# Substitutions in a minibinder against TDP-fucosamine acetyltransferase

The target is TDP-fucosamine acetyltransferase.

Target sequence: MIRKALDKDLNEVEEIYHQVLDYEAGSVGYTNWQKDLYPTKADAKKALMEGTLFVGEDETGRLYGSIILNHLQPKEYGNIPWKIVVEDDEVLVIHTLCIRPNCSGKGYGREFVAFAQAYAQKLKCKTIRLDTYEGNLPAIRLYSHLGYQLAGKCLFHFQHLIWETLVCMEKKVEN

Starting minibinder sequence: GKTAEQVLRPARSPFQLAVEQKGDKALKVLKEVHEYFRNIIKKNHPGYLPELEKIFQEYYRKLQ

Here is the predicted structure of the unmutated complex.
Amino acid sequence: MIRKALDKDLNEVEEIYHQVLDYEAGSVGYTNWQKDLYPTKADAKKALMEGTLFVGEDETGRLYGSIILNHLQPKEYGNIPWKIVVEDDEVLVIHTLCIRPNCSGKGYGREFVAFAQAYAQKLKCKTIRLDTYEGNLPAIRLYSHLGYQLAGKCLFHFQHLIWETLVCMEKKVEN
Amino acid sequence: GKTAEQVLRPARSPFQLAVEQKGDKALKVLKEVHEYFRNIIKKNHPGYLPELEKIFQEYYRKLQ
Repeated sequence: MIRKALDKDLNEVEEIYHQVLDYEAGSVGYTNWQKDLYPTKADAKKALMEGTLFVGEDETGRLYGSIILNHLQPKEYGNIPWKIVVEDDEVLVIHTLCIRPNCSGKGYGREFVAFAQAYAQKLKCKTIRLDTYEGNLPAIRLYSHLGYQLAGKCLFHFQHLIWETLVCMEKKVEN
Repeated sequence: GKTAEQVLRPARSPFQLAVEQKGDKALKVLKEVHEYFRNIIKKNHPGYLPELEKIFQEYYRKLQ
């Protein structure tokens, strides 16, 4: 069940981030995320305080994942030829979708994206946008299968430390 | 091990997007991206540095 995060969830969300980062360091590294840079507990705490952090909780009360949903578009989105041009508050942006590695392959990623769709409808958004590292083929396939379309690519200098190409995707919200 | 192509392929897209930047910014961004990948390759696959330089020169020539 996906719900808005509470203060009590913060440490478990950080644990999920660490598990994802450790898994990525020992494997192909699809997200291009780096330990001690992103995502961090500080990112989760900020989203919690803003009311934009959501968590997935199983029947035992254990968290299987988290997501950040807000209206904040990175500056680089201004260079993308988005097909749906609307005001910032009419765009929902998916950030930091994380699933525990040992919970992967159970449809939880689809569940979070479906939640984001319902949340965008509730907020009267007209479109949902996201970006992901161009090498994150599992994420790109997930969103493509869910009807998201490629809007473009952008060069990103994350925190002035990492140069990477991000794939930007968008899906219209049907209201 | 990974081949030079497998290791160096991630640099091509950032190099291409760098040369597509407007005006004098393109060269500055291209050099910054180059230094970033050079440091990674020097640390992890130093034997592939000559091939990285060859790839960089391919994109640098687009700005001549």

All structures and outcomes described here are computational predictions, and none has been checked by experiment.

## The binder's helices near target L155 and W163

The first mutant changes K to F at position 22, in the binder's first helix, and is predicted to bind far worse than the starting design. The original lysine has no lasting contact with the target, and the mutant cannot be placed on the target with confidence. Because the lysine has no contact to lose, the contacts do not explain the result. The starting design remains the running best.

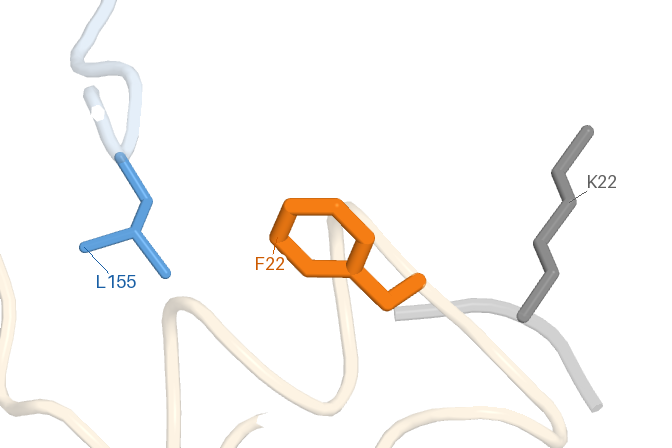
K to F at binder position 22 near target L155, with the mutant laid onto the earlier design's pose, the old side chain in gray, the new one in orange and the target in blue. Only one of the repeated predictions is pictured each time, with dashes for its possible hydrogen bonds; the description keeps to bonds found in a majority of the models.

Changing F to A at position 37, in the second helix, also gives a design predicted to bind far worse. Binder F37 only grazes target W163, yet with the ring removed the model finds no reliable arrangement of the complex. A large hydrophobic side chain can matter without much direct contact, and this one may support the binder's own fold or the neighboring residues that meet W163.

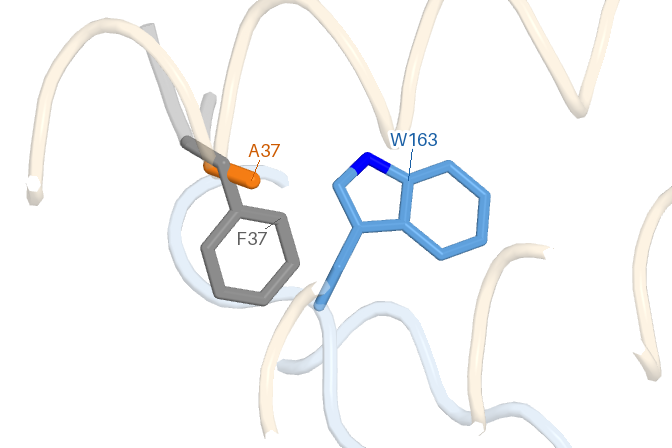
F to A at binder position 37, shown with target W163.

With P to L at position 14, in the first helix, predicted binding is again much worse. Binder P14 lies lightly against target E134, L155 and T165, whereas the leucine mutant has no dependable binding mode. Leucine is generally the better helix former, but it also reaches farther from the backbone. A plausible reading is that the helix runs too close to the target here to accommodate it.

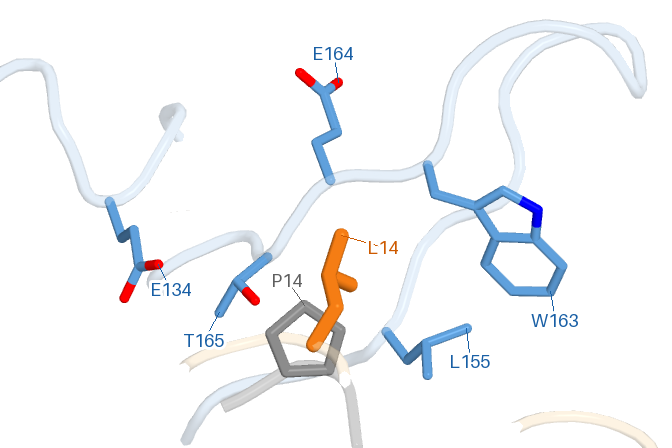
P to L at binder position 14, shown with target E134, L155, W163, E164 and T165.

A mutant with Y to L at position 36 is likewise predicted to bind far worse. In the starting design, this tyrosine of the second helix rests against target I162 and W163, and once it is replaced the position of the binder becomes uncertain. Leucine preserves hydrophobic character but gives up the flat ring, the hydroxyl and some length. The broad aromatic face is probably what suits the neighboring isoleucine and tryptophan. None of these substitutions is kept.

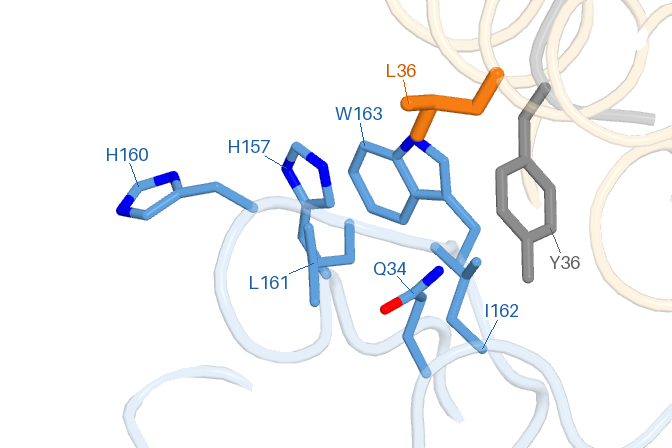
Y to L at binder position 36, shown with target Q34, H157, H160, L161, I162 and W163.

## The first helix, from target Y133 to L155

Substituting P to E at position 10 yields a design that is predicted to bind better. The proline makes only glancing contact with target Y133 and E134, while the glutamate lies against Y133 and forms a hydrogen bond with it. Elsewhere, binder K2 gains a hydrogen bond to target N32. Glutamate suits a tyrosine partner because its carboxylate can accept a hydrogen bond while its methylene groups cover part of the ring. Removing a proline may also let this part of the helix settle more favorably. The mutant becomes the running best, and E10 is carried forward.

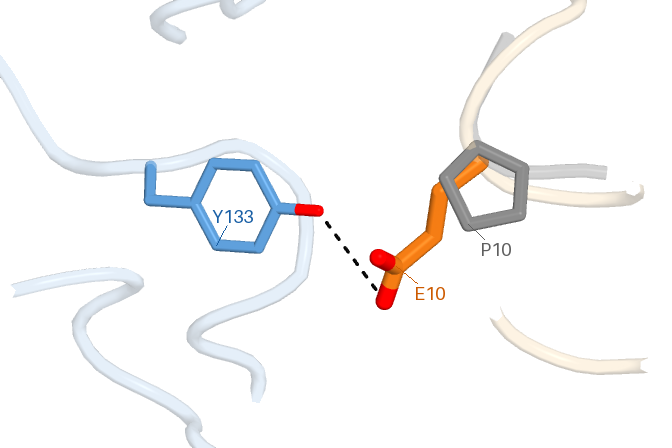
P to E at binder position 10, shown with target Y133.

The next mutant, S to N at position 13, is predicted to bind far worse than the new running best. Binder S13 forms hydrogen bonds with target E134 and T165 and sits snugly against the threonine. Asparagine keeps the bond to E134 and touches both residues, but the bond to T165 is lost. Binder P14 comes into closer contact with target L155, without making up the difference. The site appears to need a short polar side chain whose hydroxyl can reach both partners, a geometry that the longer amide does not reproduce.

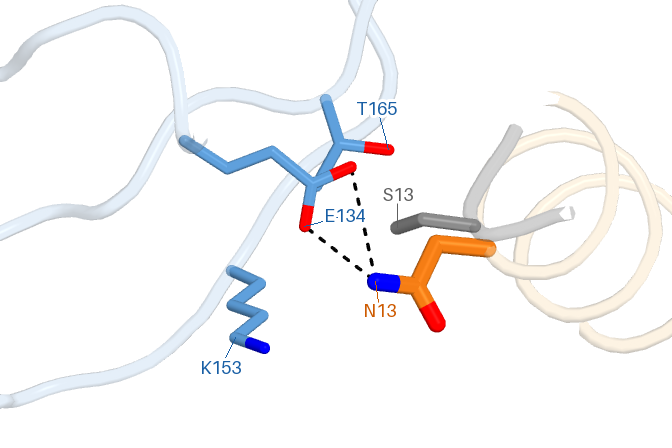
S to N at binder position 13, shown with target E134, K153 and T165.

For A to V at position 18, the predicted binding is worse, although the loss is smaller. Alanine and valine both just brush target L155, so the extra methyl groups add no real contact of their own. Binder P14 again settles against L155. The contacts offer no clear reason for the decline, though valine branches close to the backbone and is generally less comfortable in a helix than alanine. A18 is retained.

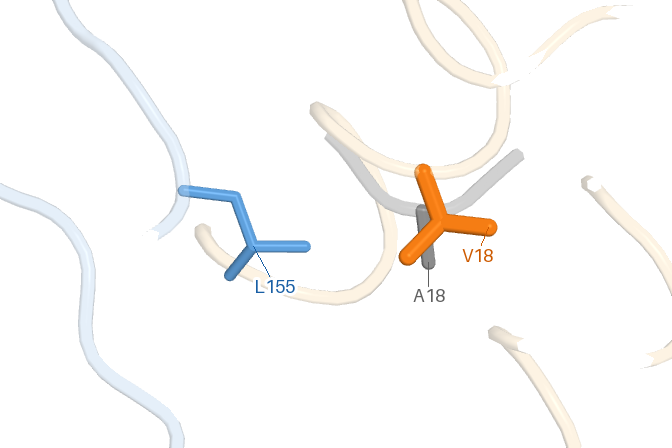
A to V at binder position 18, shown with target L155.

Introduced into the design that carries E10, K to F at position 22 is predicted to bind about as well as the running best. This time the complex is well defined, and the phenylalanine lies against target L155, which the lysine does not engage. Binder P14 also meets L155, and binder Q21 gains a hydrogen bond to the backbone of target K153. These contacts look favorable but bring no net improvement, so the substitution is not kept. The contrast with the first mutant suggests that its effect depends on the rest of the binder.

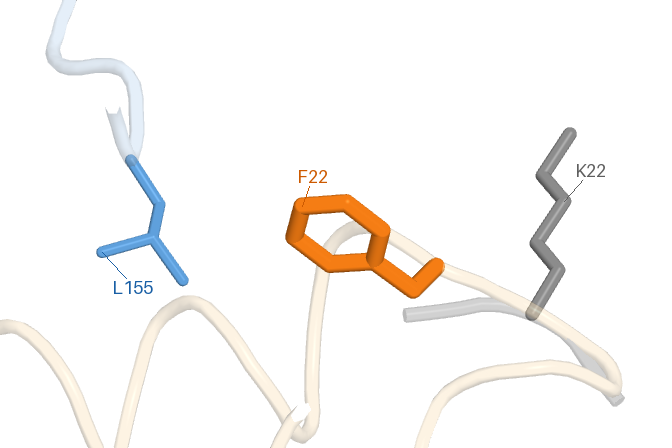
K to F at binder position 22 in the design carrying E10, shown with target L155.

## The second helix and target W163

The mutant with E to L at position 32 is predicted to bind far worse. Binder E32 leans on the side chain of target W163, and the leucine version has no convincing placement on the target. Leucine might seem the natural partner for a tryptophan, but glutamate can offer its aliphatic stem to the ring while leaving its charged end in water. That dual character may be what this position needs.

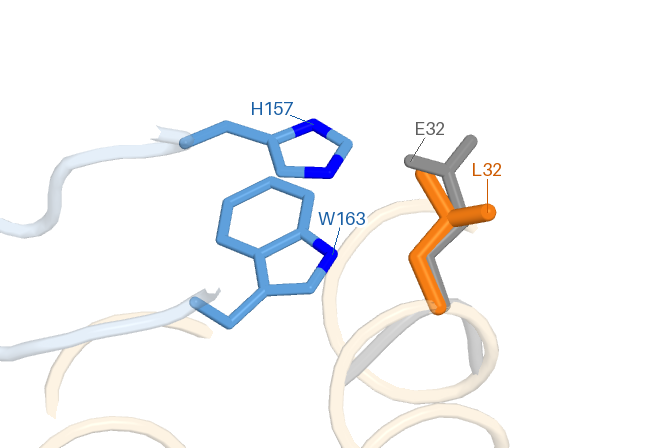
E to L at binder position 32 near target H157 and W163, with the mutant laid onto the earlier design's pose.

At the adjacent residue, V to F at position 33 causes a large drop in predicted binding. Binder V33 sits against target W163, along with binder V29, E32 and Y36. With phenylalanine in its place, the model no longer settles on a trustworthy complex. The larger ring probably crowds a space that valine already fills, preventing the helix from lying against the tryptophan.

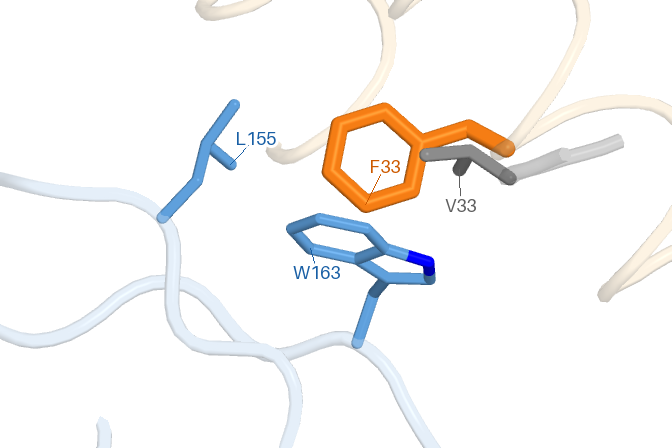
V to F at binder position 33, shown with target L155 and W163.

The alternative substitution V to E at position 33 is also predicted to bind far worse. Here too, the valine's contact with target W163 gives way to an uncertain binding mode. Glutamate would put a charge against a nonpolar surface, where shedding its water is costly. Taken together, the two mutants suggest that this position needs a side chain that is both compact and hydrophobic. The running best keeps E32 and V33.

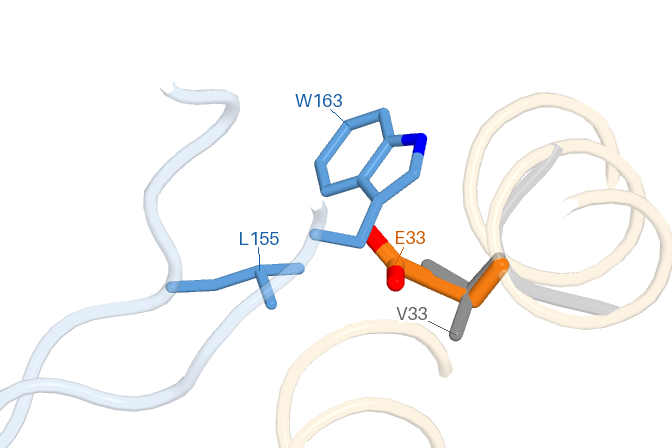
V to E at binder position 33 near target L155 and W163, with the mutant laid onto the earlier design's pose.

## The first helix along the target's strands

Predicted binding becomes far worse with L to D at position 17. Binder L17 nestles against C154, L155 and T165 on the target's strands, and the aspartate mutant cannot be positioned reliably. Aspartate is shorter, charged and a poorer helix former. It likely removes a central hydrophobic contact and leaves a carboxylate facing a surface with little to compensate it.

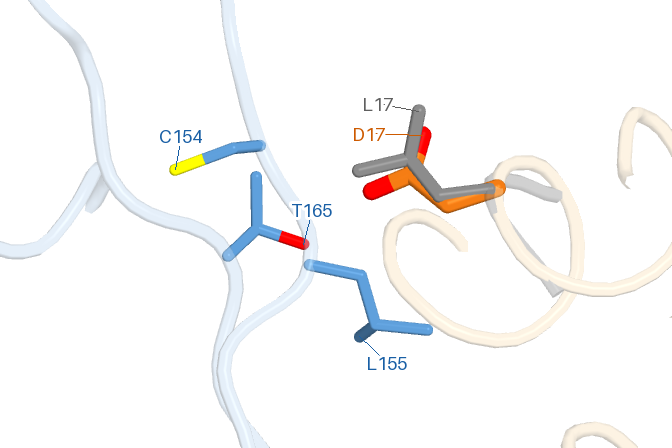
L to D at binder position 17 near target C154, L155 and T165, with the mutant laid onto the earlier design's pose.

A design with P to A at position 14 is predicted to bind better than the running best. In that design the proline skims target E134, L155, E164 and T165, while the alanine lightly touches only L155 and T165. The new contact appears elsewhere, as binder Q6 forms a hydrogen bond with target Y133. Binder E10 also comes close to the similarly charged target E134, which does not cancel the gain.

Since leucine at position 14 was strongly unfavorable, the removal of proline is unlikely to be the whole explanation. Alanine combines small size with a preference for helices, and it may allow the first helix to seat itself better without crowding the target. A14 joins E10 in the new running best.

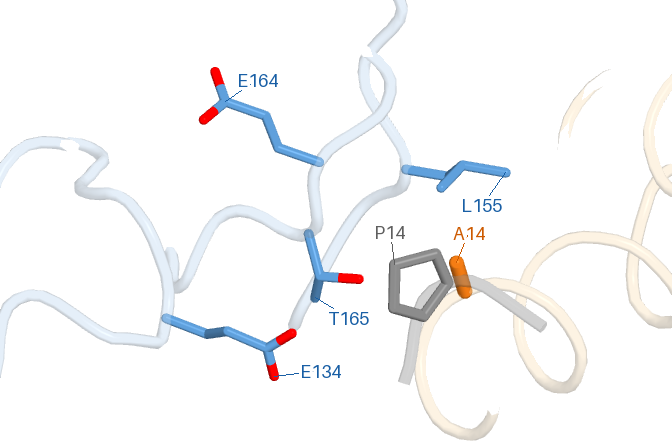
P to A at binder position 14, shown with target E134, L155, E164 and T165.

In this background, K to F at position 22 is predicted to bind better. The lysine still has no persistent partner on the target, whereas the phenylalanine rests on target L155 and extends the hydrophobic contact that binder L17 makes with that residue. Binder Q21 now lies against target N79 and forms a hydrogen bond with the backbone of target K153. The mutant becomes the running best.

The same substitution has thus been very unfavorable in the starting design, neutral with E10, and favorable with both E10 and A14. The contact with L155 and the bond to K153 also occur in the neutral case, so they cannot by themselves account for the gain. One inference is that the ring helps only once the rest of the first helix is well seated.

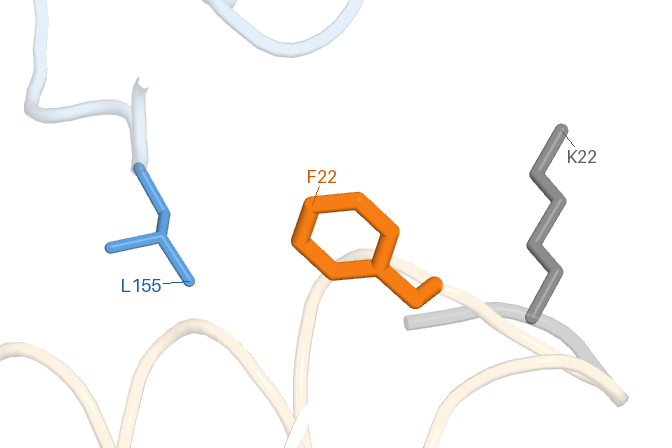
K to F at binder position 22 in the design carrying E10 and A14, shown with target L155.

Shortening the side chain through E to D at position 10 leaves predicted binding essentially unchanged. Like glutamate, aspartate lies against target Y133, forms a hydrogen bond with it and remains near the negative charge of target E134. The site seems to accept a carboxylate of either length, and E10 stays in the running best.

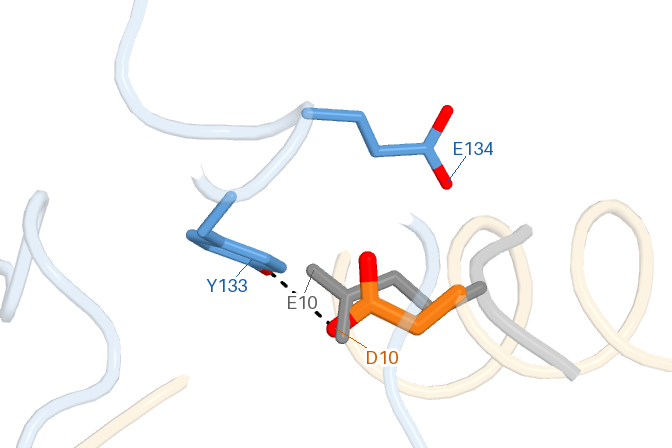
E to D at binder position 10, shown with target Y133 and E134.

## The margins of the interface and the surroundings of W163

The charge reversal K to E at position 25, in the second helix, is predicted to bind about equally well. Neither residue maintains contact with the target. Both are polar and compatible with a helix, so a position that presumably faces solvent can take either. The substitution is not adopted.

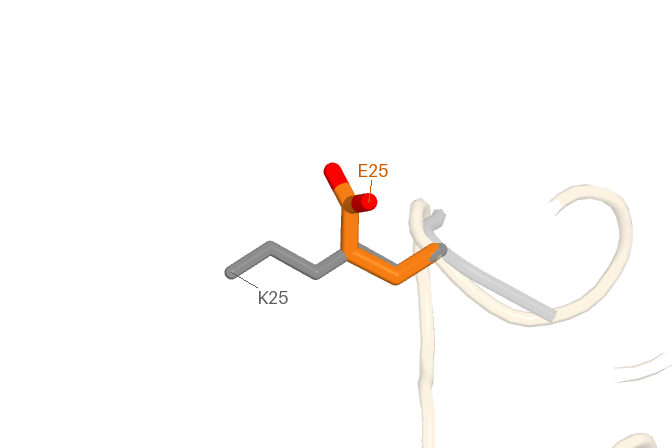
K to E at binder position 25, with no target residue close enough to be drawn.

Despite being a conservative change, F to L at position 37 is predicted to bind far worse. The phenylalanine's faint contact with target W163 disappears, and leucine finds no regular partner on the target. So small a contact hardly explains so large a loss. With both alanine and leucine unfavorable here, the full aromatic ring probably has a structural role, perhaps holding the second helix in the orientation that meets W163.

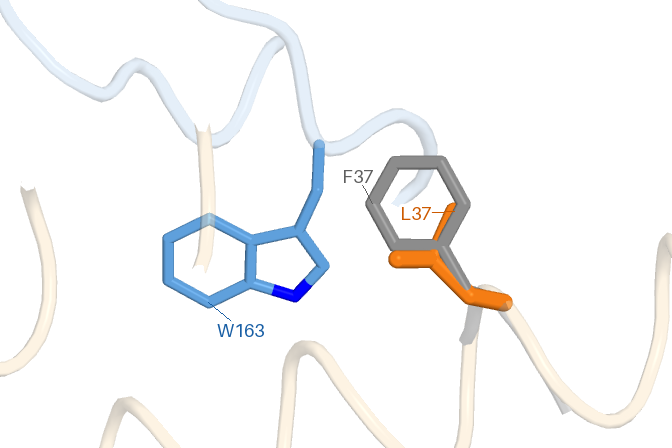
F to L at binder position 37, shown with target W163.

When E to L at position 32 is repeated in the design carrying A14 and F22, it is once more predicted to bind far worse. The glutamate lies against target W163 as before, and the leucine mutant again lacks a credible arrangement with the target. The improvements in the first helix do not rescue this substitution, which supports the view that greater hydrophobicity is no replacement for glutamate at this site.

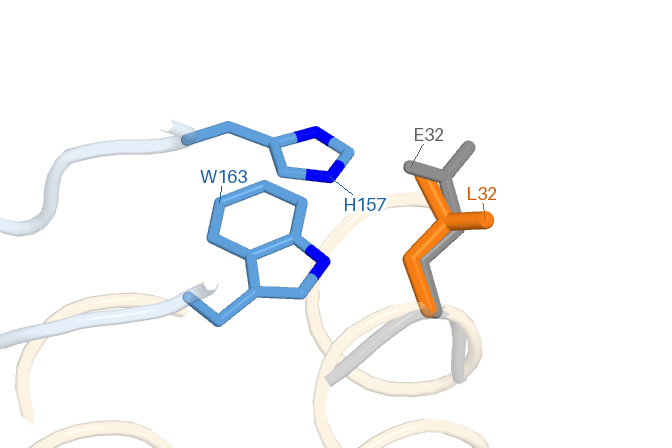
E to L at binder position 32 near target H157 and W163, with the mutant laid onto the pose of the design carrying A14 and F22.

Exchanging R to K at position 9, in the first helix, makes no appreciable difference to predicted binding. Neither side chain holds a contact with the target, and the positive charge is preserved. The running best keeps its arginine.

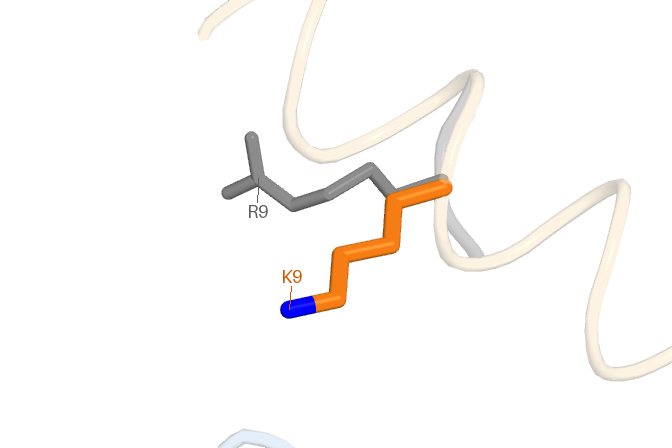
R to K at binder position 9, with no target residue close enough to be drawn.

## The interface as a whole

The best design overall carries P to E at position 10, P to A at position 14 and K to F at position 22, all in the first helix. It is predicted to bind far better than the starting design, and its interface is modelled with confidence.

Final minibinder sequence: GKTAEQVLREARSAFQLAVEQFGDKALKVLKEVHEYFRNIIKKNHPGYLPELEKIFQEYYRKLQ

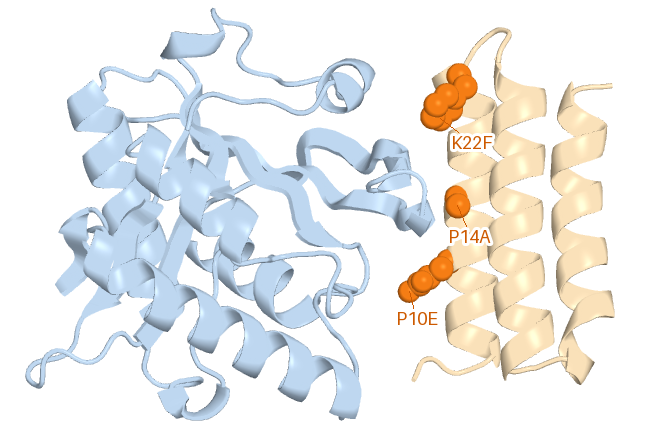
The whole final complex, with the target in pale blue, the binder in pale orange and the side chains that differ from the start as orange spheres.

Around target Y133, E134 and T165, the predictions favor well-placed polar groups. Binder position 10 takes either glutamate or aspartate to bond with Y133, and position 13 favors serine, which bridges E134 and T165. Binder K2 and Q6 add hydrogen bonds to Y133, with K2 also reaching target N32, although neither position was varied.

Along target K153, C154 and L155, the predictions favor a hydrophobic leucine at binder position 17, flanked by small alanines at 14 and 18. With E10 and A14 in place, phenylalanine at 22 adds to the coverage of L155, while binder Q21 meets target N79 and the K153 backbone. Around target W163, they favor keeping the second helix as it is: compact valine at 33, glutamate at 32, tyrosine at 36 to cover I162 as well, and phenylalanine at 37 as probable support. Binder V29 also contributes to this patch but was not varied.

The changes to avoid, according to these predictions, are larger side chains at binder positions 13, 14, 18 and 33, a negative charge at 17 or 33, leucine at 32, and loss of the aromatic ring at 36 or 37. Positions 9 and 25, which have no lasting contact with the target, tolerate the polar exchanges tried.